Q: One aspartate, in a loop of the target, touches a lysine, an isoleucine and an arginine of the starting binder. What are these proteins?

The target, a Roadblock/LAMTOR2 domain-containing protein from Demequina: MIARDRCAAFARELHEHPGVHRVIFAGADGLAHYDDARLEDRERGAAAAATLAGVAGLVAQSLGLDETEGSVIYGTSRQVITRAVSDDLLLVVLADAGEPGNGVYREVRRVSRAIADEGLTF

The starting binder, a nanobody: QVQLQESGGGLEQPGGSLRLSCATSGVISGANLLGWYRQAPGKQRELVATFLGSGIPVYADFVEGRFTISRDNAKNTVYLQMNGLRPEDTAVYYCHALLLVKIRGPPNQYWGQGTQVTVSS

Folding the sequences together gives this model.
């Protein structure tokens, strides 16, 4: 699992995109490895996101998809974007709703690949 | 390797109370979901209450504050306190756990055998 200071650096990079509100790095067990919310709020986001990943895995298995790389929840004004960054770590981004093909999706994917390219599996 | 065993079901009057217990035989502390579903005859299985991760409870709308989920991690046990029982609460109640071991891997799902709750006037 990557160091928390590396998570913080990637989170700062994501926050350069207008509309990013919260960045979480969550373990499969639902514990936050990094979360830029206030301490009392942290476990709820990571727990919910890891559960979403688990349920998405069931859906993927039922529909014949390969391994699940991530999920998106579309709200009316905001969205939650998740991407697996390793077998042990999920990147979760709360952002404003964006237009297709531009913006925050691209940045989340780019950051996810940067983490994977650093070979950060602990 | 994880097994779930429910107990505490039975017959009750409307307005009565029951406490369901689910003992786990393995370590389930990292479960992404741990809680209770129910299935009435002729109906689909539906969520009653579950923990998300280590301690965030979620309840189905029909619970309306009548049921409380709790857990004792030292005993590897999850409970459902059921108050204000109604005839429509009659169902088999199942303990359920979802455990994701690897983010990219399939989750493990565990179900108990169920315990019958019957509420009759």
């Amino acid at each position: 699992m990557i160091a928390r200071d590396r998570c913080a650096a990637f989170a700062r990079e994501l926050h350069e995109h207008p509309g990013v509100h919260r960045v979480i790095f969550a373990g499969a067990d639902g514990l936050a490895h990094y979360d830029d919310a206030r301490l009392e709020d942290r476990e709820r986001g990571a727990a919910a996101a890891a559960t979403l990943a688990g349920v998405a895995g069931l859906v993927a298995q039922s529909l014949g998809l390969d391994e699940t790389e991530g999920s998106v929840i579309y709200g009316t004004s905001r969205q939650v974007i998740t991407r697996a960054v390793s077998d042990d770590l999920l990147l979760v981004v709360l952002a404003d709703a964006g237009e297709p093909g531009n913006g925050v999706y691209r940045e989340v994917r780019r950051v996810s690949r940067a983490i994977a390219d650093e070979g950060l599996t602990f | 390797q994880v097994q779930l065993q429910e107990s505490g079901g039975g017959l009750e009057q409307p307005g009565g109370s029951l406490r369901l217990s689910c003992a786990t035989s393995g370590v389930i502390s990292g479960a992404n979901l741990l809680g209770w579903y129910r299935q009435a005859p002729g109906k689909q299985r539906e969520l009653v209450a579950t923990f998300l991760g280590s301690g965030i409870p979620v309840y189905a709308d029909f619970v309306e504050g009548r049921f409380t989920i709790s857990r004792d991690n030292a005993k590897n046990t999850v409970y459902l306190q059921m108050n204000g029982l109604r005839p429509e609460d009659t169902a088999v109640y199942y303990c359920h756990a979802l455990l994701l071991v690897k983010i990219r891997g399939p989750p493990n799902q565990y179900w108990g055998q169920g315990t019958q709750v019957t509420v009759s006037s």

A: That aspartate is the target's Asp87, and it meets the binder's CDR3 loop, which also reaches across a helical surface. Numbering runs sequentially along each chain, and every substitution is in the binder. All structures and binding effects here come from computation, not measurement.

Q: Which direction does binding move with asparagine in place of Gly30, aspartate in place of Asn32, arginine in place of Ser54 and tryptophan in place of Leu98?

A: Downward, by prediction. At the start, Asn32 in CDR1 hydrogen-bonds to the target's Ala28 and Thr51, and Leu98 in CDR3 rests on its Gly54 and Leu58. The variant has no reliable pose, so the cause is unclear.

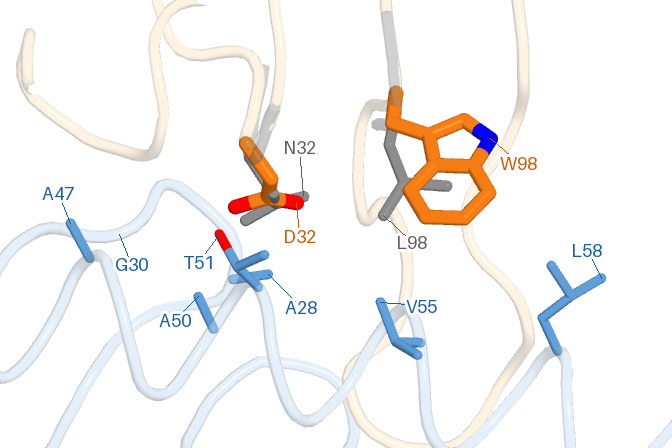
Aspartate for Asn32 and tryptophan for Leu98 near the target's Ala28, Thr51 and Leu58, with old side chains gray, new ones orange and target residues blue. Here and below, any dashes link polar atoms that lie close in one sampled model; only those that persist from model to model count as bonds in the text.

Q: What's the likely effect of histidine in place of Leu33, leucine in place of Ile56, valine in place of Ile103 and lysine in place of Arg104?

A: Likely a loss in binding. Leu33 and Ile56 originally touch the target's Thr51 and Arg44, respectively. In CDR3, Ile103 nestles against the target's Ala28, Ala84, Leu89 and Leu90, while Arg104 forms a salt bridge with its Asp87. Shortening those two side chains may loosen the fit, but the new pose is uncertain.

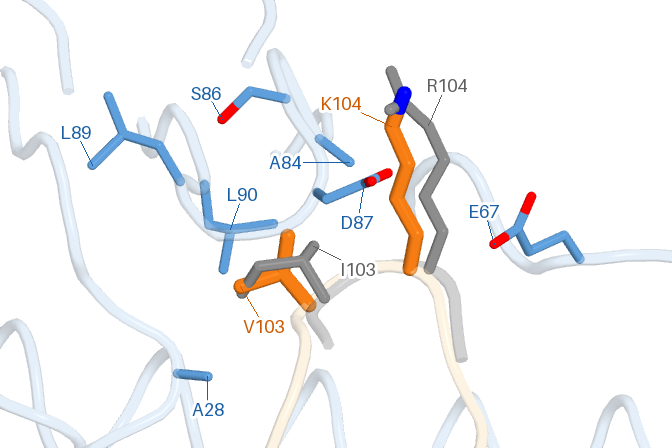
Valine for Ile103 and lysine for Arg104, with the target's Ala84, Asp87 and Leu89.

Q: Does binding survive histidine in place of Ile103 intact?

A: No, it is predicted to weaken, and no dependable pose emerges. Isoleucine combines nonpolar packing with a backbone hydrogen bond to the target's Asp87. A flat, polar ring probably suits that pocket of alanines and leucines poorly.

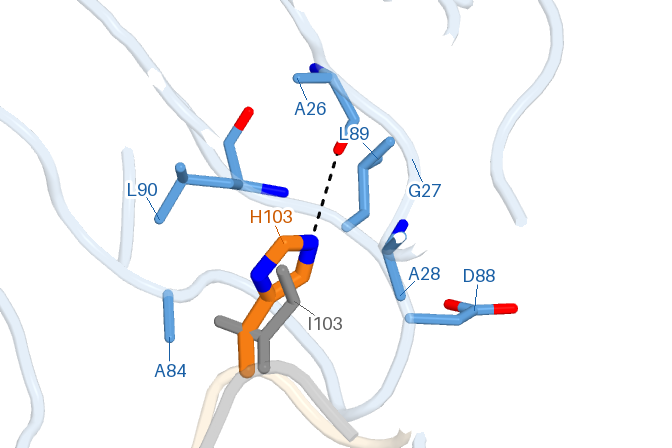
Histidine for Ile103, with the target's Ala28, Ala84, Leu89 and Leu90.

Q: Is lysine in place of Gly105 a downgrade from the current lead, still the starting binder?

A: No, a predicted upgrade, and it becomes the lead. This CDR3 glycine has no lasting contact, whereas lysine forms a salt bridge with the target's Glu67. Nearby, Lys102 gains a salt bridge to the target's Asp88, Arg104 a backbone hydrogen bond to its Thr68, and Pro106 a contact with its Gln61. Positive charge seems to suit these acidic loops.

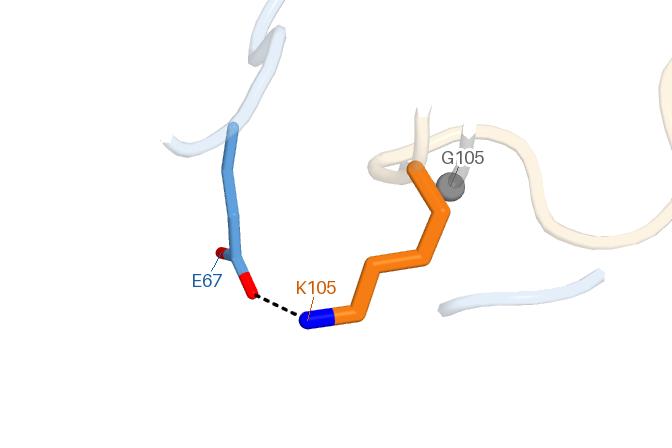
Lysine for Gly105, with the target's Glu67.

Q: Tryptophan in place of Ser54: keep or toss, binding-wise?

A: Keep; modelled binding improves, and this design takes the lead. The CDR2 serine only grazes the target's Ala47, while tryptophan lies across its Arg44, Ala47, Ala48 and Thr51. Covering that helix and the neighboring arginine may be one way to steady CDR2, although the binder's Asn32 loses its hydrogen bonds.

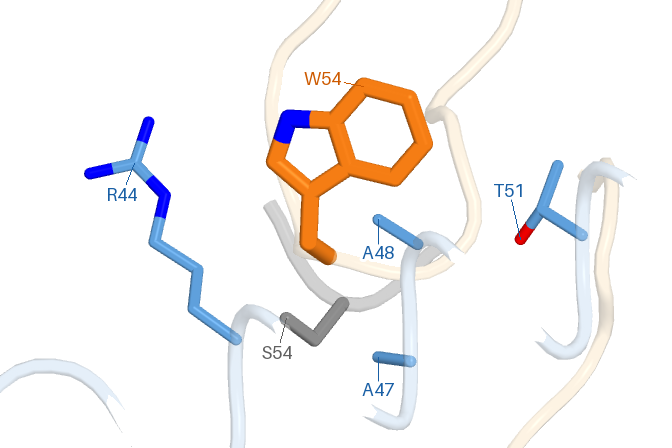
Tryptophan for Ser54 by the target's Arg44, Ala47, Ala48 and Thr51, with the old binder overlaid on the new pose.

Q: Which way does binding go with asparagine in place of Gly53, glutamate in place of Trp54, glycine in place of Lys105 and glutamate in place of Gln109?

A: Sharply downward, in the prediction. The design removes the tryptophan ring and the lysine that pairs with the target's Glu67. It also alters Gly53 in CDR2, whose backbone hydrogen-bonds to the target's Thr51. With no trustworthy pose, these effects cannot be separated.

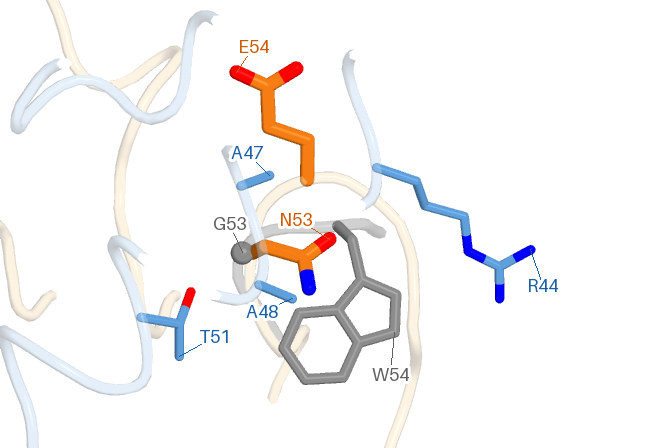
Glutamate for Trp54 and asparagine for Gly53, overlaid on the earlier pose by the target's Arg44, Ala47 and Thr51.

Q: What should we expect from threonine in place of Ile56, histidine in place of Leu98, valine in place of Ile103 and proline in place of Arg104?

A: Likely a large loss in binding, with no convincing pose. Ile56 and Leu98 only brush the target in the current lead, but Arg104 forms salt bridges with the target's Glu69 and Asp87. Proline has neither the charge nor a backbone NH, making it a suspect alongside the smaller valine.

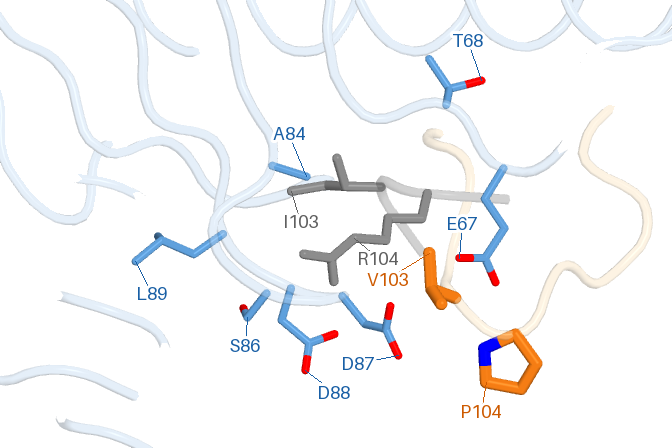
Valine for Ile103 and proline for Arg104, overlaid on the earlier pose by the target's Thr68, Ala84 and Asp87.

Q: Does binding hold up with leucine in place of Gly53?

A: No, computed binding weakens greatly. Leucine touches the target's Ala47, but the backbone hydrogen bond to its Thr51 disappears. Glycine probably allows a close approach, or a backbone shape, that a larger residue cannot.

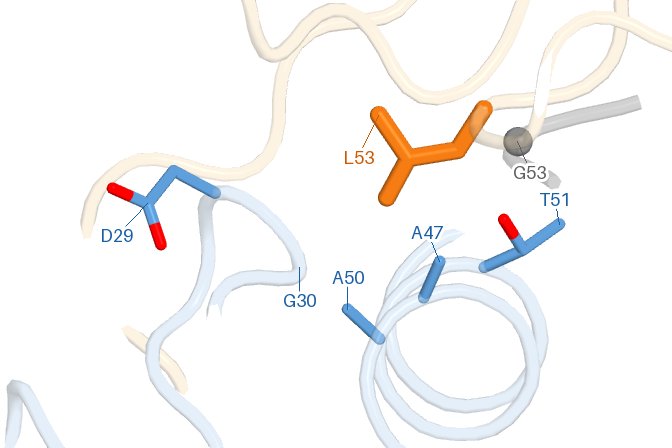
Leucine for Gly53, with the target's Ala47, Ala50 and Thr51.

Q: Is it a downgrade to put aspartate in place of Ser29, arginine in place of Gly30, methionine in place of Leu98 and isoleucine in place of Leu99?

A: No, a predicted upgrade, and all four carry forward. Leu98 skims the target's Gly54 and Val55, whereas the flexible methionine settles against both and reaches its Leu58. The binder's Asn32 also regains its backbone hydrogen bond to the target's Thr51. The other new residues make no lasting contact, so methionine is a plausible contributor, though it is not tested alone.

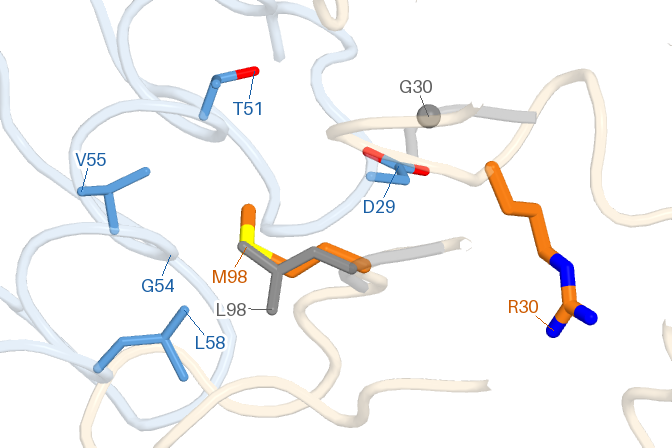
Methionine for Leu98 and arginine for Gly30, with the target's Asp29, Gly54, Val55 and Leu58.

Q: Aspartate in place of Trp54, glycine in place of Ile56, leucine in place of Met98 and arginine in place of Lys105: keep or toss?

A: Toss; predicted binding is much worse. Aspartate only brushes the target's Glu43 and Ala47, and leucine touches just its Gly54. Arginine preserves the salt bridge to the target's Glu67, and position 56 makes no steady contact either way. Packing thins overall, but no single substitution can be blamed.

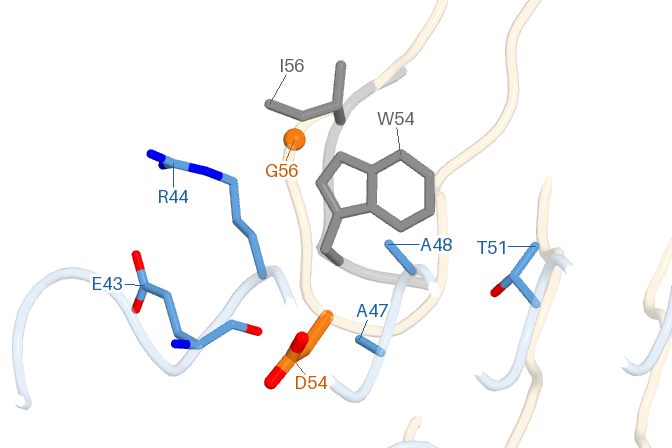
Aspartate for Trp54 and glycine for Ile56, with the target's Glu43, Arg44 and Ala47.

Q: Where does binding move with lysine in place of Asn32, phenylalanine in place of Leu33, threonine in place of Ile56 and phenylalanine in place of Leu100?

A: Far downward, by prediction. In the current lead, Leu100 in CDR3 fits against the target's Ala28, Ala53 and Gly54, and Asn32 hydrogen-bonds to its Ala28 and Thr51. Larger side chains may crowd this surface, though the pose is too uncertain to tell.

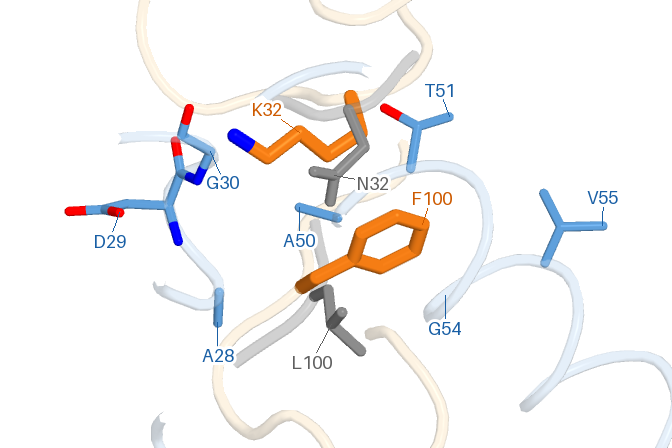
Phenylalanine for Leu100 and lysine for Asn32, with the target's Ala28, Thr51 and Gly54.

Q: What's the likely effect of serine in place of Asp29, asparagine in place of Gly53, glutamate in place of Trp54 and arginine in place of Lys105?

A: Likely a loss in binding. Glutamate holds none of tryptophan's contacts, asparagine leans on the target's Ala47, and arginine still pairs with its Glu67. Position 29 makes no steady contact. Losing Gly53 may matter, as the leucine design suggests, but it is not isolated here.

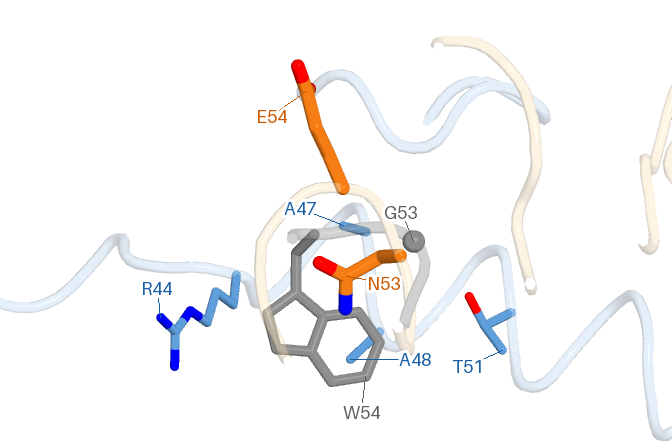
Glutamate for Trp54 and asparagine for Gly53 by the target's Arg44, Ala47 and Thr51, with the old binder overlaid on the new pose.

Q: Does binding survive tyrosine in place of Pro107?

A: No, it is predicted to weaken severely, leaving no reliable pose. This CDR3 proline lies against the target's Gly54, Gly57 and Leu58. Those glycines let a compact ring sit close to the helix. Tyrosine may be too bulky, and it also gives up proline's rigidity.

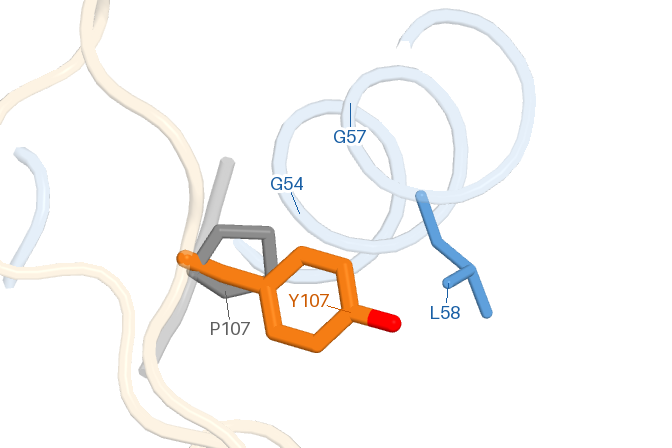
Tyrosine for Pro107, with the target's Gly54, Gly57 and Leu58.

Q: Should aspartate in place of Asn32 be considered a downgrade?

A: No, essentially a lateral move in the prediction, so the lead stands. Aspartate loses the hydrogen bond to the target's Ala28 but keeps the backbone bond to its Thr51 and touches its Ala50. The binder's Leu100 shifts toward that alanine too. The similar shape seems to be enough.

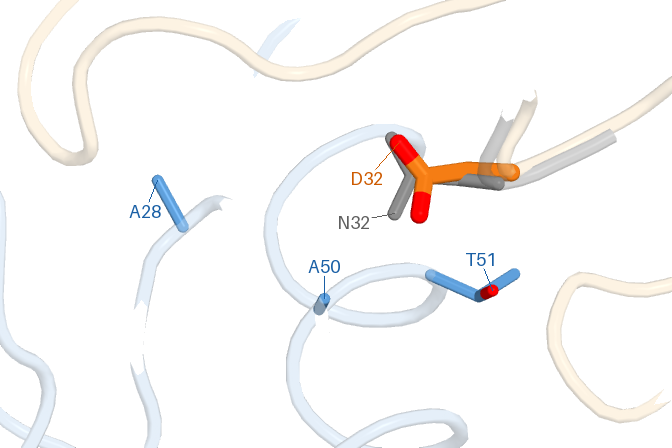
Aspartate for Asn32, with the target's Ala28, Ala50 and Thr51.

Q: Aspartate in place of Trp54, by itself: keep or toss?

A: Either. Predicted binding is about the same, and the lead keeps tryptophan. Aspartate retains only the contact with the target's Arg44, while the binder's Leu33 settles onto the target's Thr51. Opposite charges might offset the lost packing, though no salt bridge appears. The ring is therefore not essential, and this substitution alone does not explain the earlier large loss.

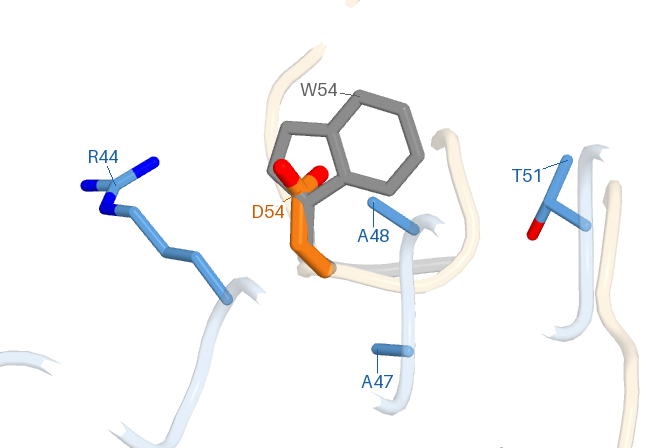
Aspartate for Trp54, with the target's Arg44, Ala47, Ala48 and Thr51.

Q: Which design is best overall?

A: The one carrying Asp29, Arg30, Trp54, Met98, Ile99 and Lys105. It is predicted to bind far better than the start, with moderate confidence in the interface.

Its sequence: QVQLQESGGGLEQPGGSLRLSCATSGVIDRANLLGWYRQAPGKQRELVATFLGWGIPVYADFVEGRFTISRDNAKNTVYLQMNGLRPEDTAVYYCHAMILVKIRKPPNQYWGQGTQVTVSS

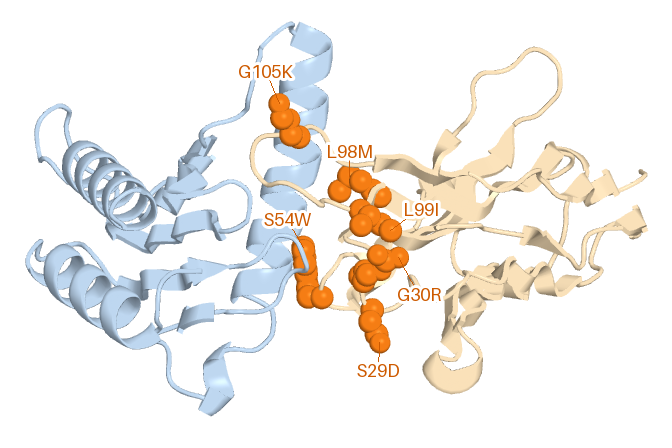
The final complex, with the target pale blue, the binder pale orange and side chains that differ from the start as orange spheres.

Q: What does this target want from a binder?

A: The predictions favor a CDR3 that combines positive charge with snug nonpolar packing. The binder's Lys102, Arg104 and Lys105 meet the target's acidic Glu67, Glu69, Asp87 and Asp88, while Ile103 fills the pocket by the target's Leu89 and Leu90. The binder's Met98, Leu100 and compact Pro107 cover the helix around the target's Gly54 and Leu58.

Elsewhere in the binder, the predictions favor glycine at 53, accept asparagine or aspartate at 32, and allow tryptophan or aspartate at 54, facing the target's Arg44. They argue most clearly against a polar ring at 103 and bulk at 53 or 107. Replacing Leu100 or Arg104 also looks risky, although that evidence comes only from combined substitutions.